The starting design is an antibody Fv modelled against a thioesterase family protein from an unclassified Amycolatopsis.

Target: MDLTRLTASGLGPVNLETTVRFRRELTEPADLVVSCTFLWEPGRKTWRVTQELNTGEGTLIAEVESVSGLLDLTRRRLVDDPAEQWRVNATHPELLGLPPLGADWPRA

Starting design: VH: EVQLQQSGTVLARPGTSVKMSCKASGYTFRFSEMHWVKQRPGQGLEWIGSILPFNGQKNYKQKFKGKAKLTAVTSASTAYMEVNSLTNEDSAVYYCTRQLNNVIWYYWGQGTLVTVSA VL: DIQMTQTTSSLSASLGDRVTIGCRASQDISFLLNWYQQKPDGAVRLLIYYADTLRSGVPSRFSGSGSGTHFSLTISNLEQEDIGTYFCHQKNYYSSTFGSGTKLEIK

Each chain is numbered sequentially. The heavy chain lies across the target's strands, with CDR-H3 along target Val33 to Cys36 and heavy-chain Arg98 forming a salt bridge with target Glu52. The light chain covers the target's helix around Leu95 and the proline-rich loop beyond. All structures and outcomes here are computed predictions, untested by experiment.

Is heavy-chain Arg98→Gly + heavy-chain Leu100→Phe + light-chain Ser56→Leu harmful or helpful?

Result: Harmful, the prediction says, and the mutant cannot be placed reliably. Glycine cannot keep the salt bridge to target Glu52, and phenylalanine may crowd the strand where leucine rested, but their effects are not separated.

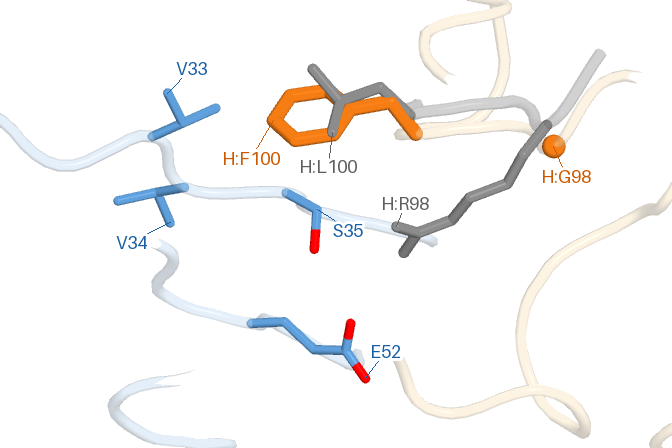
Heavy-chain Leu100→Phe + Arg98→Gly near target Val33, Ser35 and Glu52, with old side chains gray, new ones orange and target residues blue. Each close-up shows one of several predicted models, with close polar atoms joined by dashes; the discussion ignores those that don't recur across predictions.

Does heavy-chain Asn102→Lys + heavy-chain Tyr106→Ile + light-chain Asn92→Arg raise, lower or preserve binding?

Result: It lowers predicted binding sharply, leaving no dependable pose. Heavy-chain Asn102 had hydrogen-bonded to the backbone of target Leu95, and heavy-chain Tyr106 had leaned on target Val33. Long, positive side chains may fit poorly beside the helix.

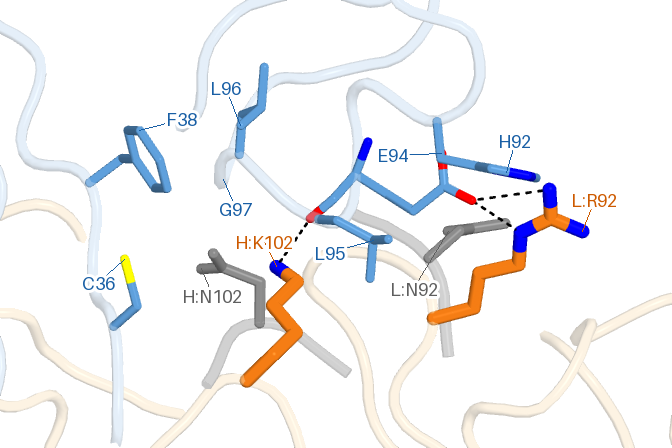
Heavy-chain Asn102→Lys + light-chain Asn92→Arg near target Phe38, Glu94 and Leu95.

Gain, loss or no change from heavy-chain Leu100→Asn + light-chain Ser30→Thr + light-chain Ser56→Thr?

Result: Essentially no predicted change, so the starting design stays. Asparagine gives up leucine's strand packing and the backbone hydrogen bond to target Cys36. New contacts, including a salt bridge from heavy-chain Arg30 to target Glu65, may compensate.

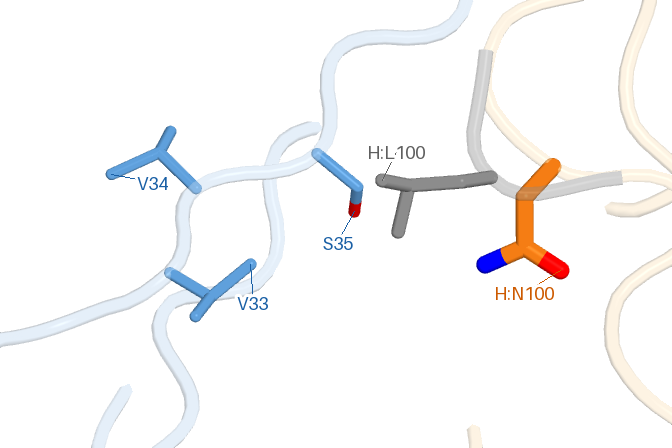
Heavy-chain Leu100→Asn beside target Val33, Val34 and Ser35.

Does the heavy-chain Tyr27→Gly + heavy-chain Asn102→Pro + light-chain Leu32→Gln mutant gain or lose affinity?

Result: It loses a great deal of predicted affinity, and its placement is uncertain. Proline removes a hydrogen-bonding side chain and constrains CDR-H3, while glutamine replaces a leucine that lay against target Glu94 and Leu95. Either could loosen the hold on the helix.

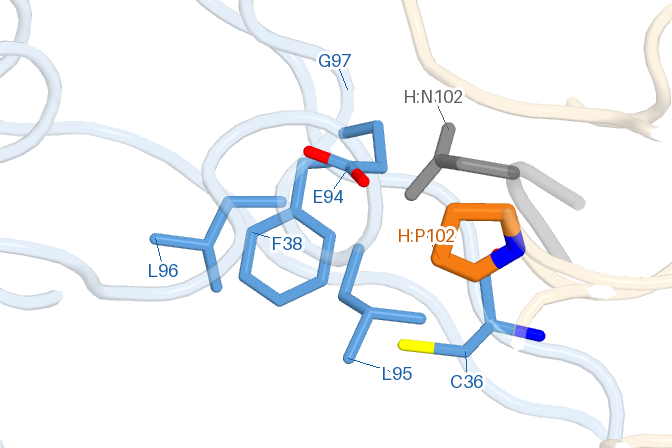
Heavy-chain Asn102→Pro, laid onto the earlier design's pose, near target Phe38, Leu95 and Gly97.

Is heavy-chain Leu100→Arg harmful or helpful?

Result: Helpful, by prediction, and this becomes the best design so far. Leucine lay along target Val33 to Ser35, whereas arginine hydrogen-bonds to target Ser35 and Asn54 and forms a salt bridge with Glu52. Its reach and charge seem to suit this polar, acidic patch. Nearby, heavy-chain Thr28 switches from target Glu52 to Arg23 and Glu63.

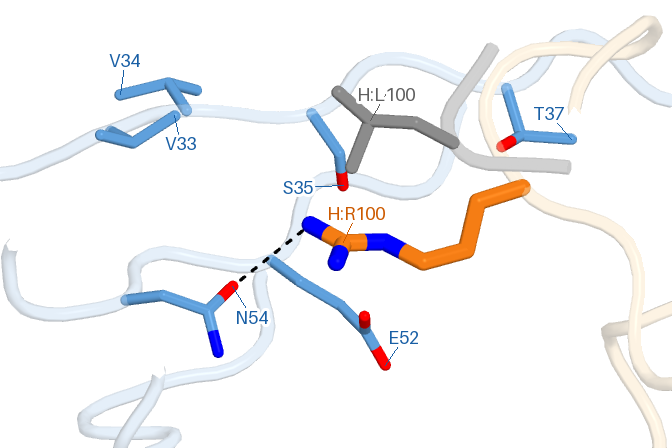
Heavy-chain Leu100→Arg with target Ser35, Glu52 and Asn54.

With heavy-chain Arg100 carried forward, does heavy-chain Tyr27→Phe + heavy-chain Asn101→Pro + light-chain Ser30→Gly raise, lower or preserve binding?

Result: It lowers modelled binding. Proline keeps the backbone hydrogen bond to target Thr37 but loses asparagine's contact with target Ser35 and its bond to the Cys36 backbone. The other mutated positions only grazed the target, making proline the likeliest cause, though an unproven one.

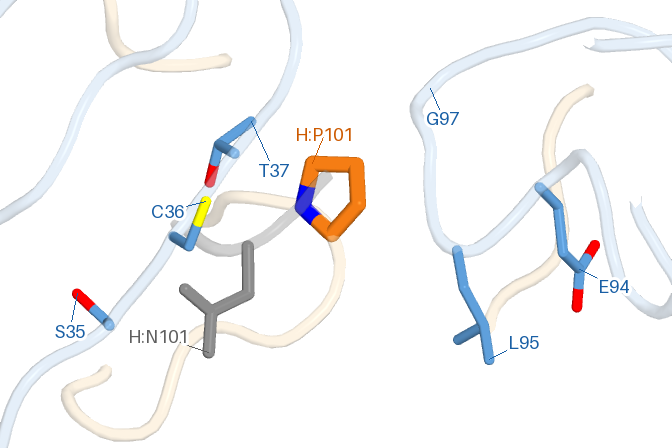
Heavy-chain Asn101→Pro beside target Ser35, Cys36 and Thr37.

Gain, loss or no change from heavy-chain Asn101→Tyr?

Result: A large predicted loss. Tyrosine still meets target Ser35 and Thr37, but the hydrogen bond to the Cys36 backbone disappears, as does that from heavy-chain Arg100 to target Asn54. A bulky ring probably cannot replace a short amide against this strand.

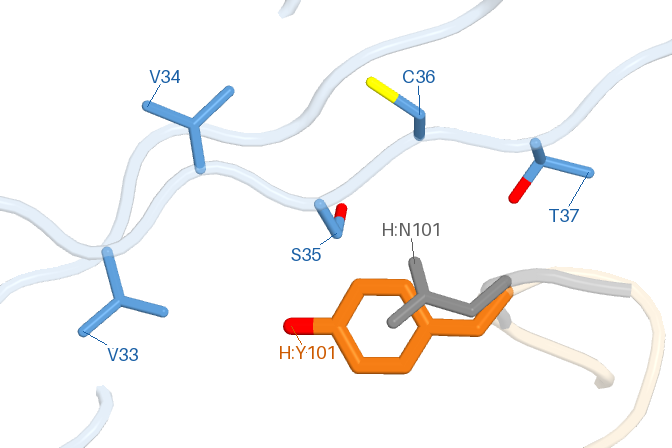
Heavy-chain Asn101→Tyr along target Val33 to Thr37.

Does the heavy-chain Asn102→Gln mutant gain or lose affinity?

Result: It loses predicted affinity. In the best design so far, this asparagine nestles between target Thr37 and Leu95 to Gly97, hydrogen-bonding to the Phe38 backbone. Glutamine keeps all that and adds a bond to the backbone of target Leu96, so the contacts do not explain the loss.

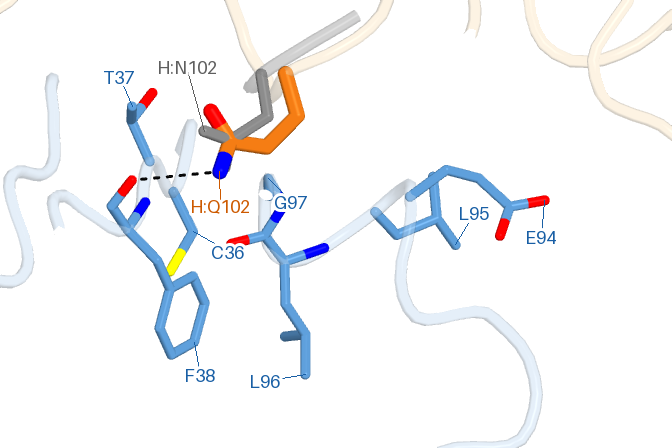
Heavy-chain Asn102→Gln among target Thr37, Phe38, Leu95 and Leu96.

Is heavy-chain Arg100→Leu + heavy-chain Tyr106→Phe + light-chain Leu32→Phe harmful or helpful?

Result: Very harmful, as modelled. The pose shifts and leucine returns to its old strand contacts, giving up arginine's bonds to target Ser35, Glu52 and Asn54. That reversal probably matters, though the new phenylalanines, by target Val33 and by His92 and Leu95, may contribute.

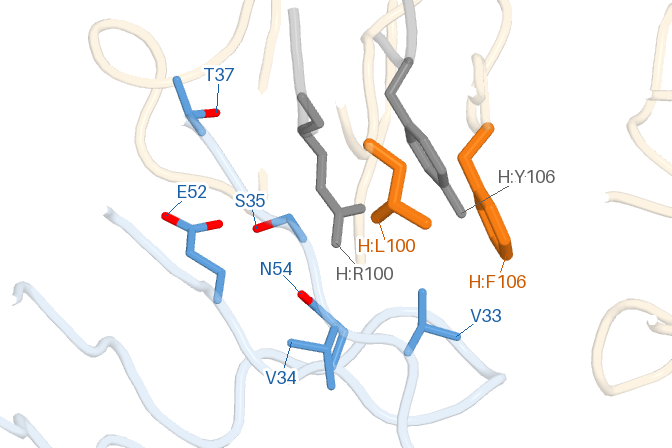
Heavy-chain Arg100→Leu + Tyr106→Phe near target Val33, Ser35, Glu52 and Asn54.

Does heavy-chain Asn102→Tyr + heavy-chain Tyr107→Met + light-chain Leu32→Asn raise, lower or preserve binding?

Result: It lowers computed binding greatly. Heavy-chain Tyr102 rests on the helix but lacks the bond to the target's Phe38 backbone, and light-chain Asn32 lets go of target Glu94 and Leu95. The hold on both strand and helix seems to suffer.

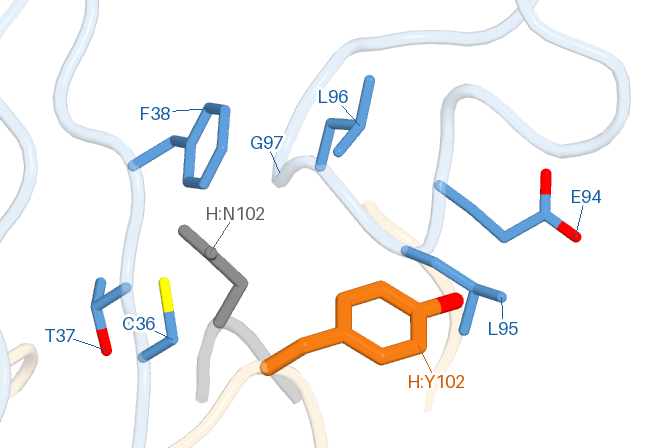
Heavy-chain Asn102→Tyr near target Phe38, Glu94 and Leu95.

Gain, loss or no change from heavy-chain Thr28→Asp?

Result: No appreciable change is predicted, and threonine stays. Hydrogen bonds to target Arg23 and Glu63 give way to a salt bridge with target Arg21, but aspartate also sits near the like charge of target Glu65. The effects plausibly cancel.

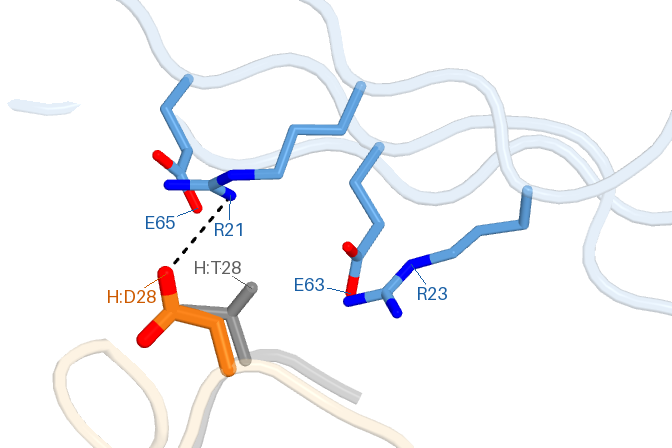
Heavy-chain Thr28→Asp among target Arg21, Arg23, Glu63 and Glu65.

Does the heavy-chain Phe54→Tyr mutant gain or lose affinity?

Result: Neither; predicted affinity is about the same, and the mutation is not kept. The CDR-H2 ring still lies against target Glu41, and its new hydroxyl hydrogen-bonds to it. Such a bond may only repay the cost of displacing water.

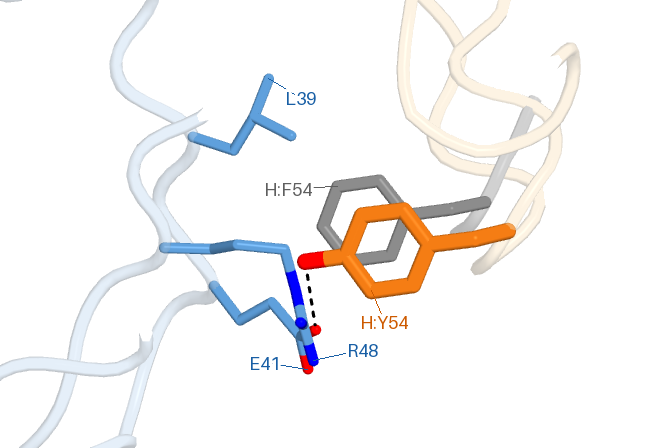
Heavy-chain Phe54→Tyr beside target Leu39, Glu41 and Arg48.

Is heavy-chain Asn101→Ile harmful or helpful?

Result: Strongly harmful, according to the prediction. Isoleucine only brushes target Thr37, and asparagine's hydrogen bonds to the strand are gone. Its CDR-H3 neighbours also lose contacts with target Asn54 and Thr37. Like proline and tyrosine, it fails to bond to the target's Cys36 backbone, suggesting that the amide anchors the loop.

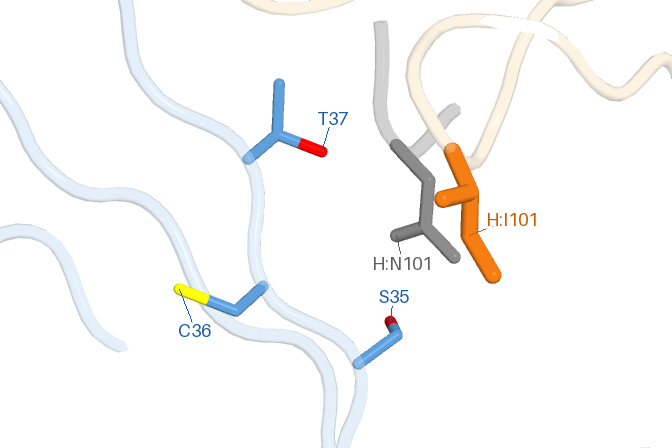
Heavy-chain Asn101→Ile beside target Ser35, Cys36 and Thr37.

Does heavy-chain Phe31→Leu + heavy-chain Gln57→Arg + light-chain Leu32→Ile raise, lower or preserve binding?

Result: It raises predicted binding, and all three mutations join the best design so far. Heavy-chain Leu31 stays against target Leu39, Thr50 and Glu65 but leaves Arg48. Heavy-chain Arg57 reaches target Pro42 and Ala108 and bonds to the Pro106 backbone, where glutamine only skimmed Trp40. Light-chain Ile32 adds target His92 to its helix contacts, and heavy-chain Arg30 gains a salt bridge with target Glu65. The fit may be snugger, but no single mutation can be credited.

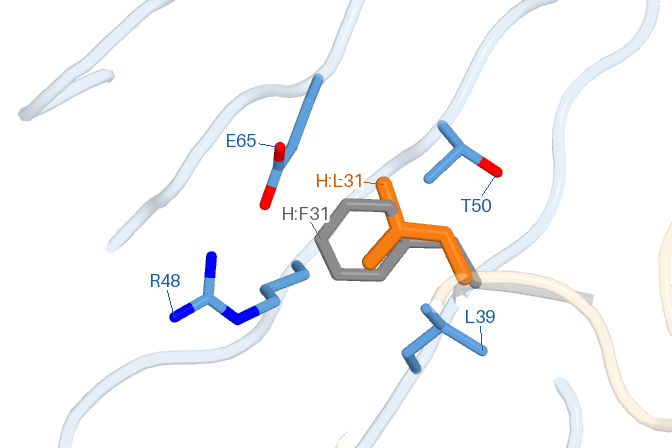
Heavy-chain Phe31→Leu with target Leu39, Arg48, Thr50 and Glu65.

Gain, loss or no change from heavy-chain Arg57→Leu?

Result: Little or no computed change, so arginine stays. Leucine drops the bond to target Pro106 and makes only glancing contact with target Trp40 and Pro42. Arginine's contacts therefore seem dispensable, and the preceding gain may owe more to the other mutations.

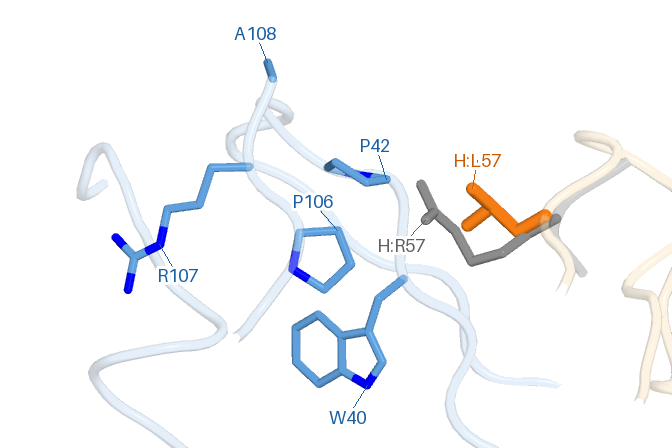
Heavy-chain Arg57→Leu near target Trp40, Pro42, Pro106 and Ala108.

Does the heavy-chain Asn102→Asp mutant gain or lose affinity?

Result: It is predicted to lose affinity heavily. Aspartate retains a bond to the target's Phe38 backbone but no longer fits closely against Phe38 or Leu96, and heavy-chain Arg100 loses its bond to target Asn54. With shape nearly unchanged, the likely cost is a negative charge among nonpolar side chains and backbone carbonyls.

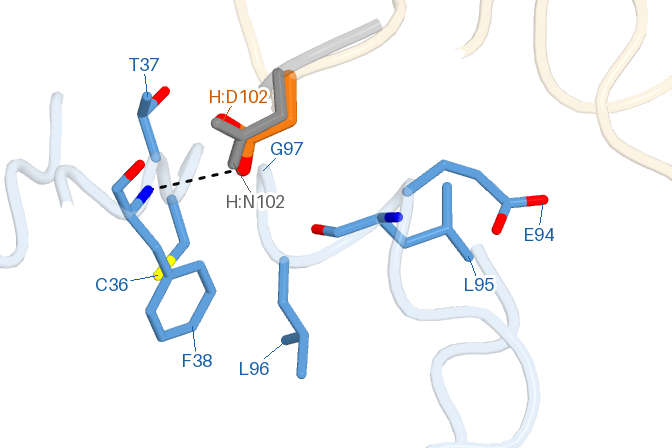
Heavy-chain Asn102→Asp among target Thr37, Phe38, Leu95 and Leu96.

The best design overall carries heavy-chain Phe31→Leu + Gln57→Arg + Leu100→Arg with light-chain Leu32→Ile. It is predicted to be far better than the start, and its interface is modelled with confidence.

Final design: VH: EVQLQQSGTVLARPGTSVKMSCKASGYTFRLSEMHWVKQRPGQGLEWIGSILPFNGRKNYKQKFKGKAKLTAVTSASTAYMEVNSLTNEDSAVYYCTRQRNNVIWYYWGQGTLVTVSA VL: DIQMTQTTSSLSASLGDRVTIGCRASQDISFILNWYQQKPDGAVRLLIYYADTLRSGVPSRFSGSGSGTHFSLTISNLEQEDIGTYFCHQKNYYSSTFGSGTKLEIK

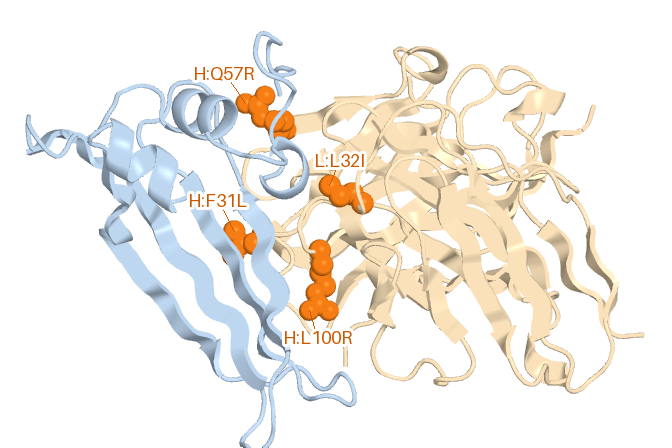
The whole final complex, with the target pale blue, the binder pale orange and side chains that differ from the start as orange spheres.

Against this target, the predictions favor a polar CDR-H3 core. Heavy-chain Arg98 and Arg100 pair with target Glu52, and Arg100 also reaches target Ser35 and Asn54. Short, neutral amides at heavy-chain 101 and 102 bond to the backbone of target Cys36 and Phe38.

Around that core, they favor nonpolar packing: heavy-chain Leu31 on target Leu39 and light-chain Ile32 on target Leu95, though these arrived together. Light-chain Tyr93 and Tyr94 cover the proline-rich loop but were never varied. Heavy-chain 28, 54 and 57 tolerate the replacements tried, and new bonds there bring no clear benefit on their own.

The predictions argue against giving up the CDR-H3 arginines, putting bulky or nonpolar residues at heavy-chain 101, and adding length or charge at heavy-chain 102. Polar or aromatic residues at light-chain 32 also look risky, although that evidence comes only from combined mutations.